User: How does a small protein hold on to a surface where greasy helical side chains lie beside charged groups and exposed backbone? Covering the hydrocarbon is favorable, but polar groups stripped of water need new partners. My target is a JAB domain-containing protein, and the binder is a helical minibinder of 88 residues.

Target sequence: MTVKEYTTKLNNQKNTYLVECAEHICNECLDFPQKCFDFINQAFDASHLSEEHFYVIATDMKSNPIAVFDVAHGSVDGTYIQPREILIRLLLCGASAAILVHNHPSGCPIPSEDDLTTTARLKESFQLIGLKLLDHIVVGREDFYSFRQQGILM

Starting binder sequence: HLSPAERREQDLAKIRVFIRENVVDDEDDDTSDEAIDRMARITLENFFEPMGLSFDKRFRGLIIVSGSEDDAKQQLASVINNTLLRAQ

A model of the two together, with the target as the first chain:
Amino acid sequence: MTVKEYTTKLNNQKNTYLVECAEHICNECLDFPQKCFDFINQAFDASHLSEEHFYVIATDMKSNPIAVFDVAHGSVDGTYIQPREILIRLLLCGASAAILVHNHPSGCPIPSEDDLTTTARLKESFQLIGLKLLDHIVVGREDFYSFRQQGILM
Amino acid sequence: HLSPAERREQDLAKIRVFIRENVVDDEDDDTSDEAIDRMARITLENFFEPMGLSFDKRFRGLIIVSGSEDDAKQQLASVINNTLLRAQ
Repeated sequence: MTVKEYTTKLNNQKNTYLVECAEHICNECLDFPQKCFDFINQAFDASHLSEEHFYVIATDMKSNPIAVFDVAHGSVDGTYIQPREILIRLLLCGASAAILVHNHPSGCPIPSEDDLTTTARLKESFQLIGLKLLDHIVVGREDFYSFRQQGILM
Repeated sequence: HLSPAERREQDLAKIRVFIRENVVDDEDDDTSDEAIDRMARITLENFFEPMGLSFDKRFRGLIIVSGSEDDAKQQLASVINNTLLRAQ
């Protein structure tokens, strides 16, 4: 089973559309944090990247992956996690839910205070438009932090 | 008190208006009532009904998240266009 990776473009009417840029193998639903960690490292080698990358895995309500997006990387002035950017991608691919994933180049998977605040904002934004935030995974060198497993994402 | 069928017709009517105002281009698209109704039914069945959300609720959520009604309209138009292409 393959999961398509997409990027976004604008057409002449400034409507956003998806463009497939890669395919990744995923043979199981992503209903457990270890599976999400394994998939994102298989697809992107996220534990070894020199920059912070923010990924979104679009899913159905059964955690079957529909699509994956590399939404942002590095620190660019402005907000790298704008809810509207995540949500348009999820809506365009027909997702019901999503898993957020980002890596820490330091190798330490402990979320920052900004990670906590941003995750809470994104959860609220998902709820407003009928999408479910299933988990947020922070990827370290050899381990990960799952917001869901820590009881933060309820 | 509206029945489920009446609620569905309310949503269809709103989607038809939205498509006519924000999605179709007189120059490139069939803008007949029949074509607009077909597009609205496809949109309702593939985008709104699976999520259980009314047009108003989902559009209001988009306004809040986007910060403006104009941005929300453009995002929803993008989603509807993509939904129509995928249904072909």

Advisor: That balance has to be struck position by position, so each variant is built on the best design so far and compared with it. All the structures and binding effects here come from computation, not measurement.

User: Hypothetically, would V65Q make this binder worse at binding the target or better?

Advisor: Worse, according to the prediction. Val65, on the binder's third helix, nestles among the target's Pro83, Arg84, Leu87 and Ser125. With glutamine, no reliable bound arrangement emerges. A longer side chain ending in a polar amide probably pays to shed water here without finding good hydrogen bonds.

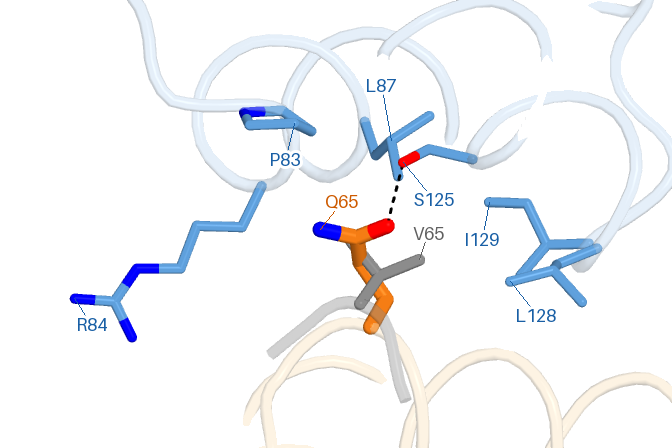
V65Q beside target Pro83, Arg84, Leu87 and Ser125, with the old side chain gray, the new one orange and target residues blue. Each close-up shows one of several predicted models, with close polar atoms joined by dashes; only those that persist from model to model count as bonds in the text.

User: I'm thinking about V79P for the binder. Worth it?

Advisor: Probably not; binding is predicted to fall. Val79, in the binder's fourth helix, rests against target Leu91, and the proline variant cannot be placed with confidence. Proline lacks the backbone NH that a helix needs, so it may distort this stretch of the binding face.

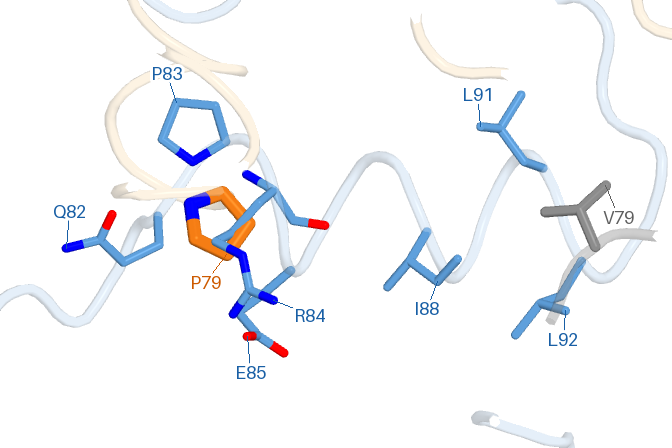
V79P laid onto the earlier design's pose, near target Ile88, Leu91 and Leu92.

User: Would L62V tighten or loosen the grip on the target?

Advisor: Loosen it, the prediction says. Binder Leu62 reaches from the third helix to target Ile129, whereas valine leaves the docking uncertain. Valine is still nonpolar, but it is shorter and less comfortable in a helix, and either could explain the loss.

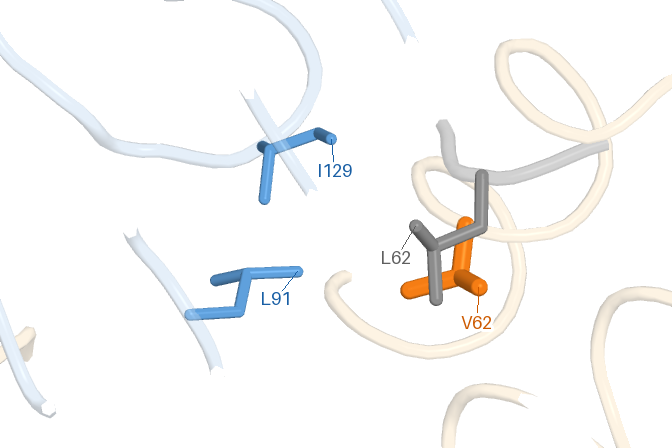
L62V with target Leu91 and Ile129.

User: Would S78N make binding worse or better?

Advisor: Worse, as modelled. Ser78, on the binder's fourth helix, lies against Asn15 and Thr16 of a target strand and hydrogen-bonds to the Thr16 backbone. Asparagine gives no dependable pose. It can form hydrogen bonds too, so the small hydroxyl's size and geometry probably matter more than polarity alone.

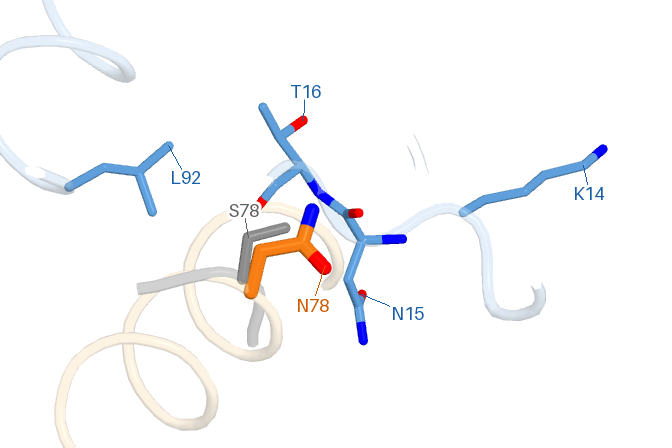
S78N laid onto the earlier design's pose, near target Lys14, Asn15 and Thr16.

User: Is N82A worth making?

Advisor: Probably, yes. A large gain in binding is predicted. Asn82, on the binder's fourth helix, touches target Leu92 and hydrogen-bonds to its backbone. Alanine gives up the bond but keeps the contact. It favors helices and is easier to bury beside leucine, which plausibly outweighs the lost bond. N82A is carried forward.

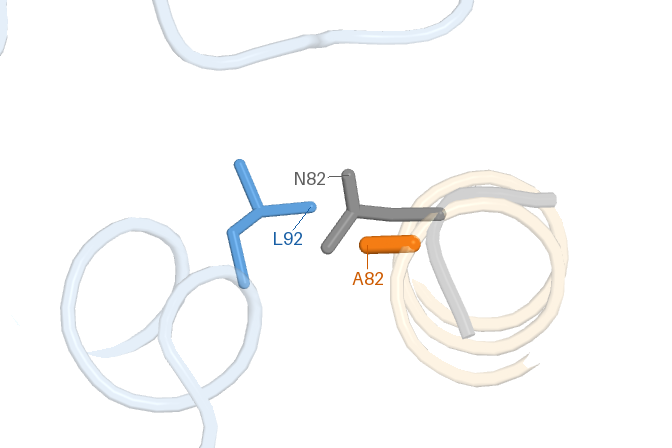
N82A next to target Leu92.

User: Would R86I tighten or loosen the hold?

Advisor: It is predicted to loosen it greatly. In the best design so far, Arg86, near the end of the binder's fourth helix, hydrogen-bonds to the backbone of target Leu92 and leans on Cys93. The isoleucine variant has no trustworthy placement. Its side chain cannot donate that bond and probably lacks the reach as well.

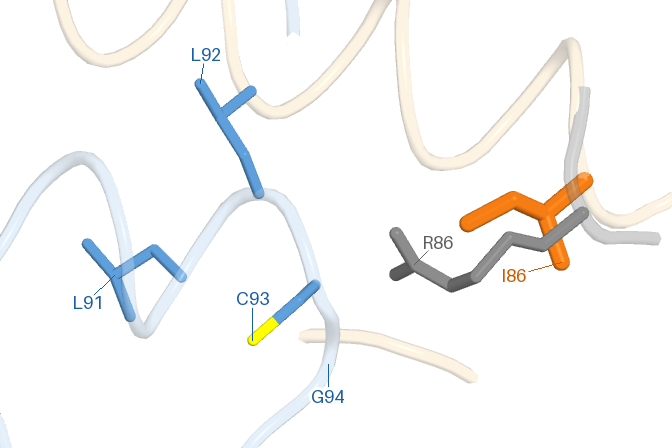
R86I near target Leu92, Cys93 and Gly94.

User: Hypothetically, would V79L leave the binder worse or better?

Advisor: Far worse, by prediction. Binder Val79 meets target Leu91, but with leucine the model settles on no convincing complex. Since both leucine and proline fare badly, this position seems to need valine's particular shape as well as its nonpolar character.

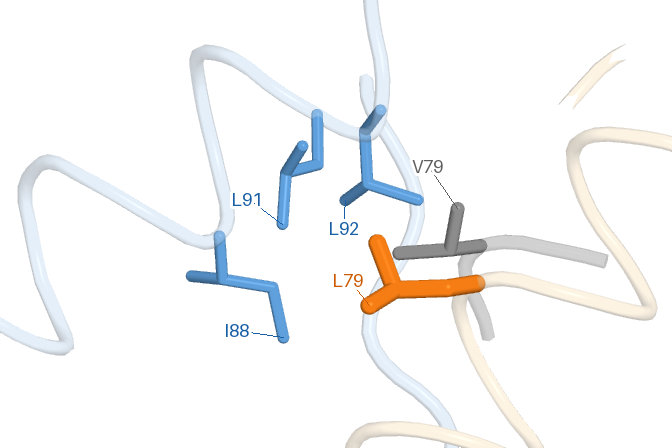
V79L among target Ile88, Leu91 and Leu92.

User: I'm considering F47Y. Worth it?

Advisor: Probably not; binding is predicted to fall sharply. Phe47, on the binder's second helix, contacts target Leu91, and so does tyrosine. Binder Met51 and Leu53 gain contacts with target Gly130 and Ile129 respectively, while binder Gln74 loses a hydrogen bond to the target's Gln13 backbone. These shifts do not readily explain so large a drop, though burying the added hydroxyl might.

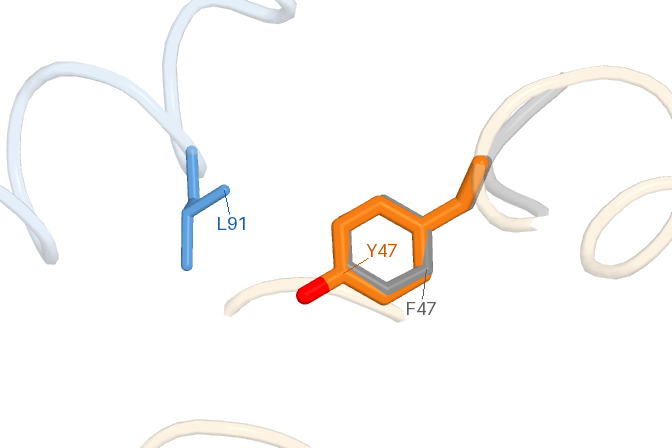
F47Y beside target Leu91.

User: Would Q75I tighten or loosen the grip?

Advisor: Tighten it, in the prediction. Gln75, on the binder's fourth helix, lies against target Ile88. Isoleucine keeps that contact and also meets target Arg84. A better nonpolar fit seems to compensate for binder Gln74 losing its hydrogen bonds to the backbone of target Gln13 and Lys14. Q75I joins N82A in the best design so far.

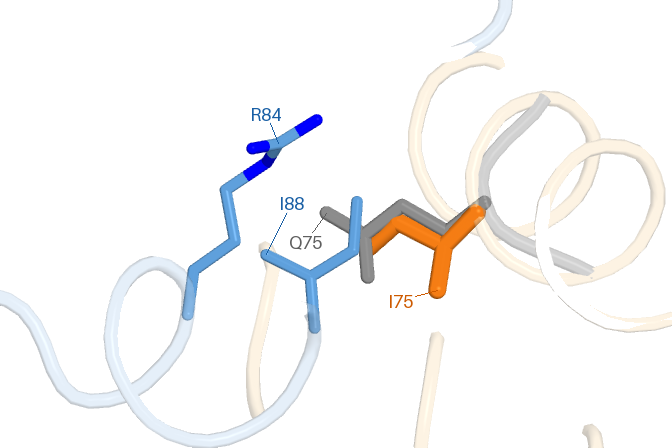
Q75I with target Arg84 and Ile88.

User: Would the binder do worse or better with G61V?

Advisor: Worse, as computed. Gly61, in the binder's third helix, only grazes target Leu128 and Ile129, and valine presses against both. Elsewhere, the binder's Val23 backbone gains a hydrogen bond to target Gln13, and binder Ser66 meets target Arg84. However, binder Ile64 leaves target Leu128, and binder Met51 leaves target Ser96 and Leu131. The added bulk may wedge the binder into a poorer seating.

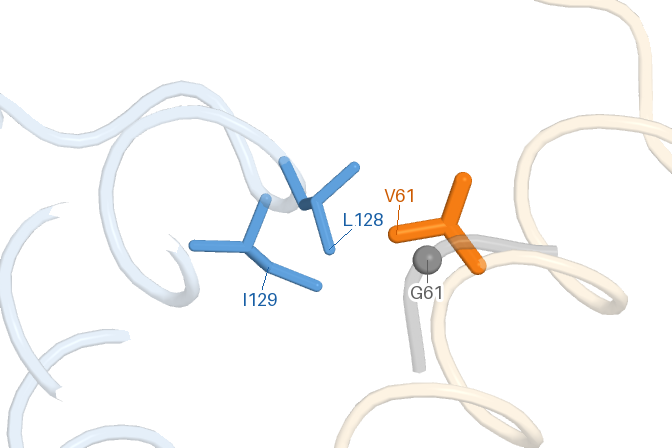
G61V facing target Leu128 and Ile129.

User: What about R86L? Is it worthwhile?

Advisor: Probably not; a large loss of binding is predicted. Leucine only brushes target Leu92, without arginine's hydrogen bond to that backbone or its contact with target Cys93. Binder Leu62, Ile75 and Ala82 also part from target Ile129, Arg84 and Leu92 respectively. Together with R86I, this suggests that arginine's long reach and polar tip help seat the wider interface.

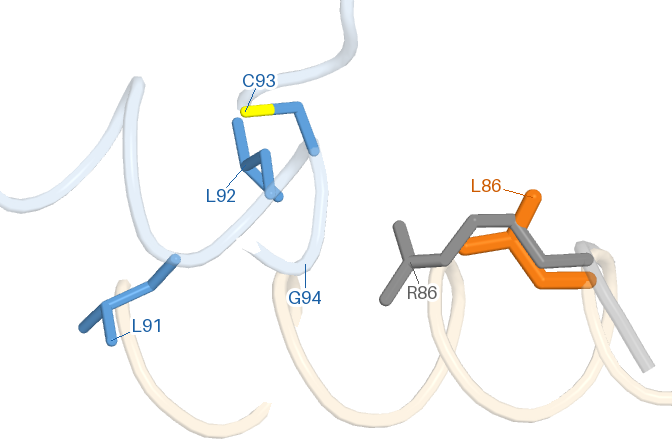
R86L near target Leu92, Cys93 and Gly94.

User: Does M51S tighten or loosen the grip?

Advisor: It is expected to tighten it. Met51, on the binder's second helix, lies across target Ser96, Gly130 and Leu131, whereas serine hardly reaches Gly130. The contacts alone do not explain the gain. Perhaps holding a flexible methionine against this partly polar edge costs more than it returns. M51S is kept alongside N82A/Q75I.

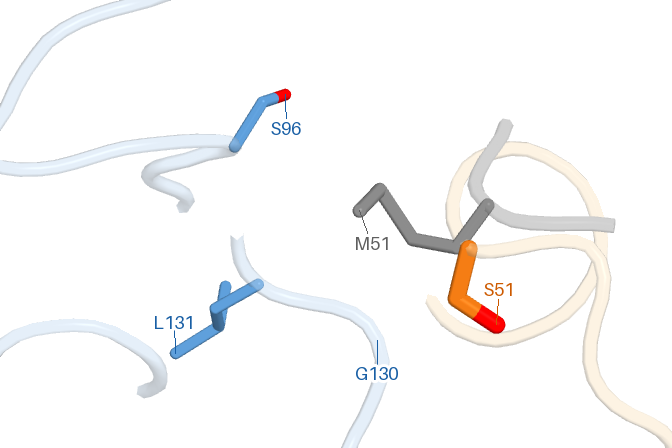
M51S with target Ser96, Gly130 and Leu131.

User: Hypothetically, would V65I make binding worse or better?

Advisor: Neither better nor worse, as predicted. Isoleucine meets the same target residues as valine, namely Pro83, Arg84, Leu87 and Ser125, although binder Leu62 loses touch with target Ile129. The site apparently accepts a slightly larger nonpolar group more readily than glutamine's amide. Val65 stays.

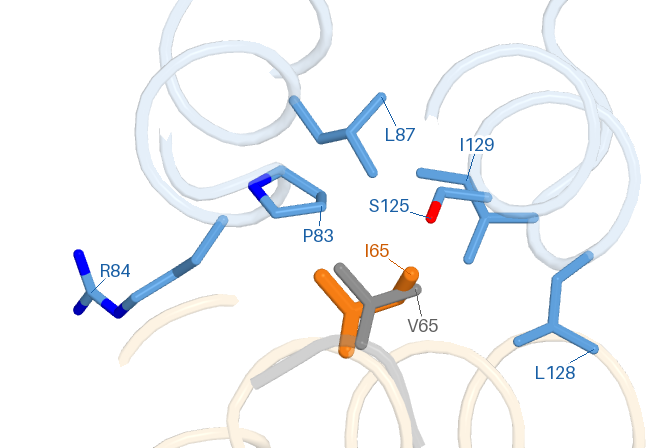
V65I among target Pro83, Arg84, Leu87 and Ser125.

User: I'm thinking about R8K. Worth it?

Advisor: Not for binding; no change is expected. Position 8 is on the binder's first helix, where neither arginine nor lysine makes lasting contact with the target. The substitution also preserves the positive charge, so the target probably senses little difference. Arg8 is retained.

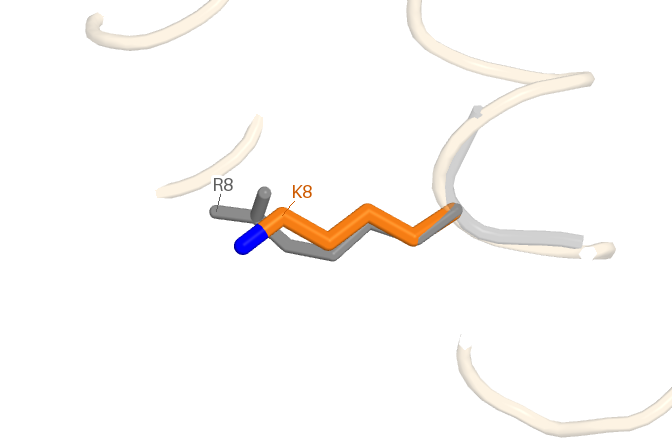
R8K, with no target residue close enough to be drawn.

User: Would R58M tighten or loosen the hold on the target?

Advisor: Likely neither, going by the prediction. Arg58, on the binder's third helix, hydrogen-bonds to the backbone of target Ile129. Methionine instead makes a nonpolar contact with that residue, and the exchange appears roughly even. The design keeps Arg58.

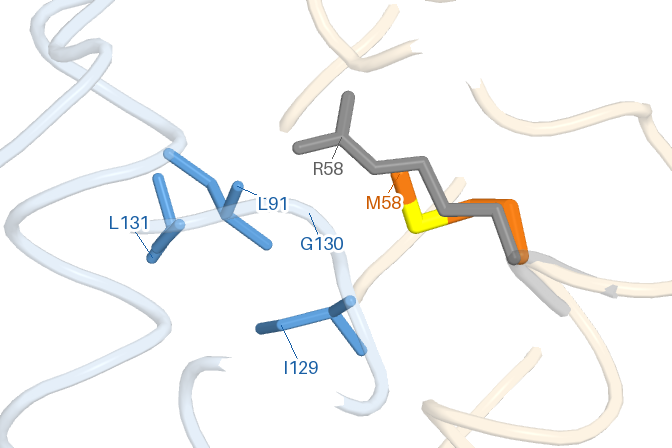
R58M near target Ile129, Gly130 and Leu131.

User: Would A77N make this a worse binder or a better one?

Advisor: Neither; predicted binding is about the same. Ala77, on the binder's fourth helix, just skims target Asn15, and asparagine makes fuller contact. Binder Gln74 also regains hydrogen bonds to the backbone of target Gln13 and Lys14 and settles against Lys14. The cost of taking these polar groups out of water may cancel the benefit. Ala77 remains.

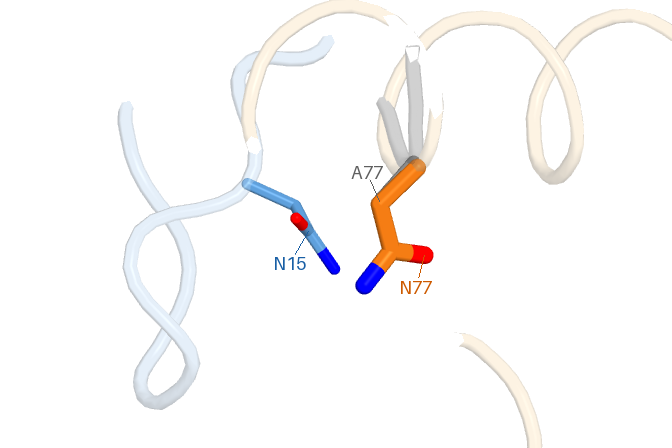
A77N beside target Asn15.

User: Which design comes out best overall?

Advisor: The one carrying M51S/Q75I/N82A, which is predicted to bind far better than the start and has a confidently modelled interface.

Its sequence is: HLSPAERREQDLAKIRVFIRENVVDDEDDDTSDEAIDRMARITLENFFEPSGLSFDKRFRGLIIVSGSEDDAKQILASVINATLLRAQ

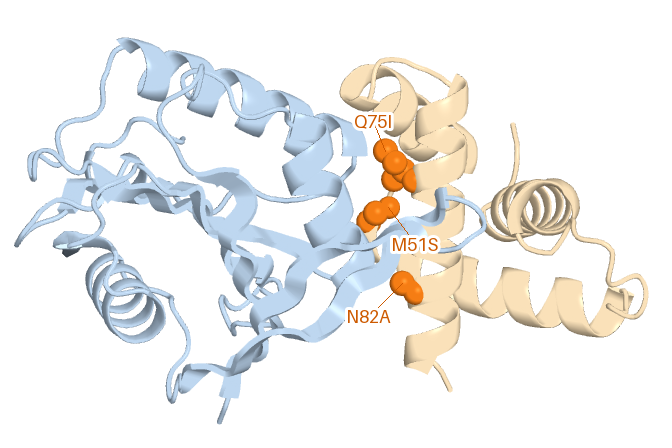
The whole final complex, with the target pale blue, the binder pale orange and the side chains changed by M51S/Q75I/N82A as orange spheres.

User: So what does this target want from a binder?

Advisor: The predictions favor a closely fitted nonpolar face over the target's helices. Binder Phe47 and Val79 cover target Leu91, binder Ile75 meets target Arg84 and Ile88, and a small alanine at binder position 82 suits target Leu92. Binder Leu53, Leu62 and Ile64 cover the target's Leu128 and Ile129 patch, while binder position 65 takes valine or isoleucine.

Around that face, they favor precisely placed polar groups, notably the small Ser78 and long Arg86 of the binder, which bond to the backbone of target Thr16 and Leu92 respectively. Binder Asp71 forms a modelled salt bridge with target Arg84, though no variant tests it. On the binder, serine is preferred to methionine at 51, and either arginine or methionine serves at 58.

The predictions disfavor glutamine at binder position 65, tyrosine at 47, added bulk at 61 or 78, a shorter side chain at 62, proline or leucine at 79, and branched nonpolar replacements for Arg86. Overall, they reward side chains whose size and shape match the local surface, and extra contacts or hydrogen bonds alone do not ensure a gain.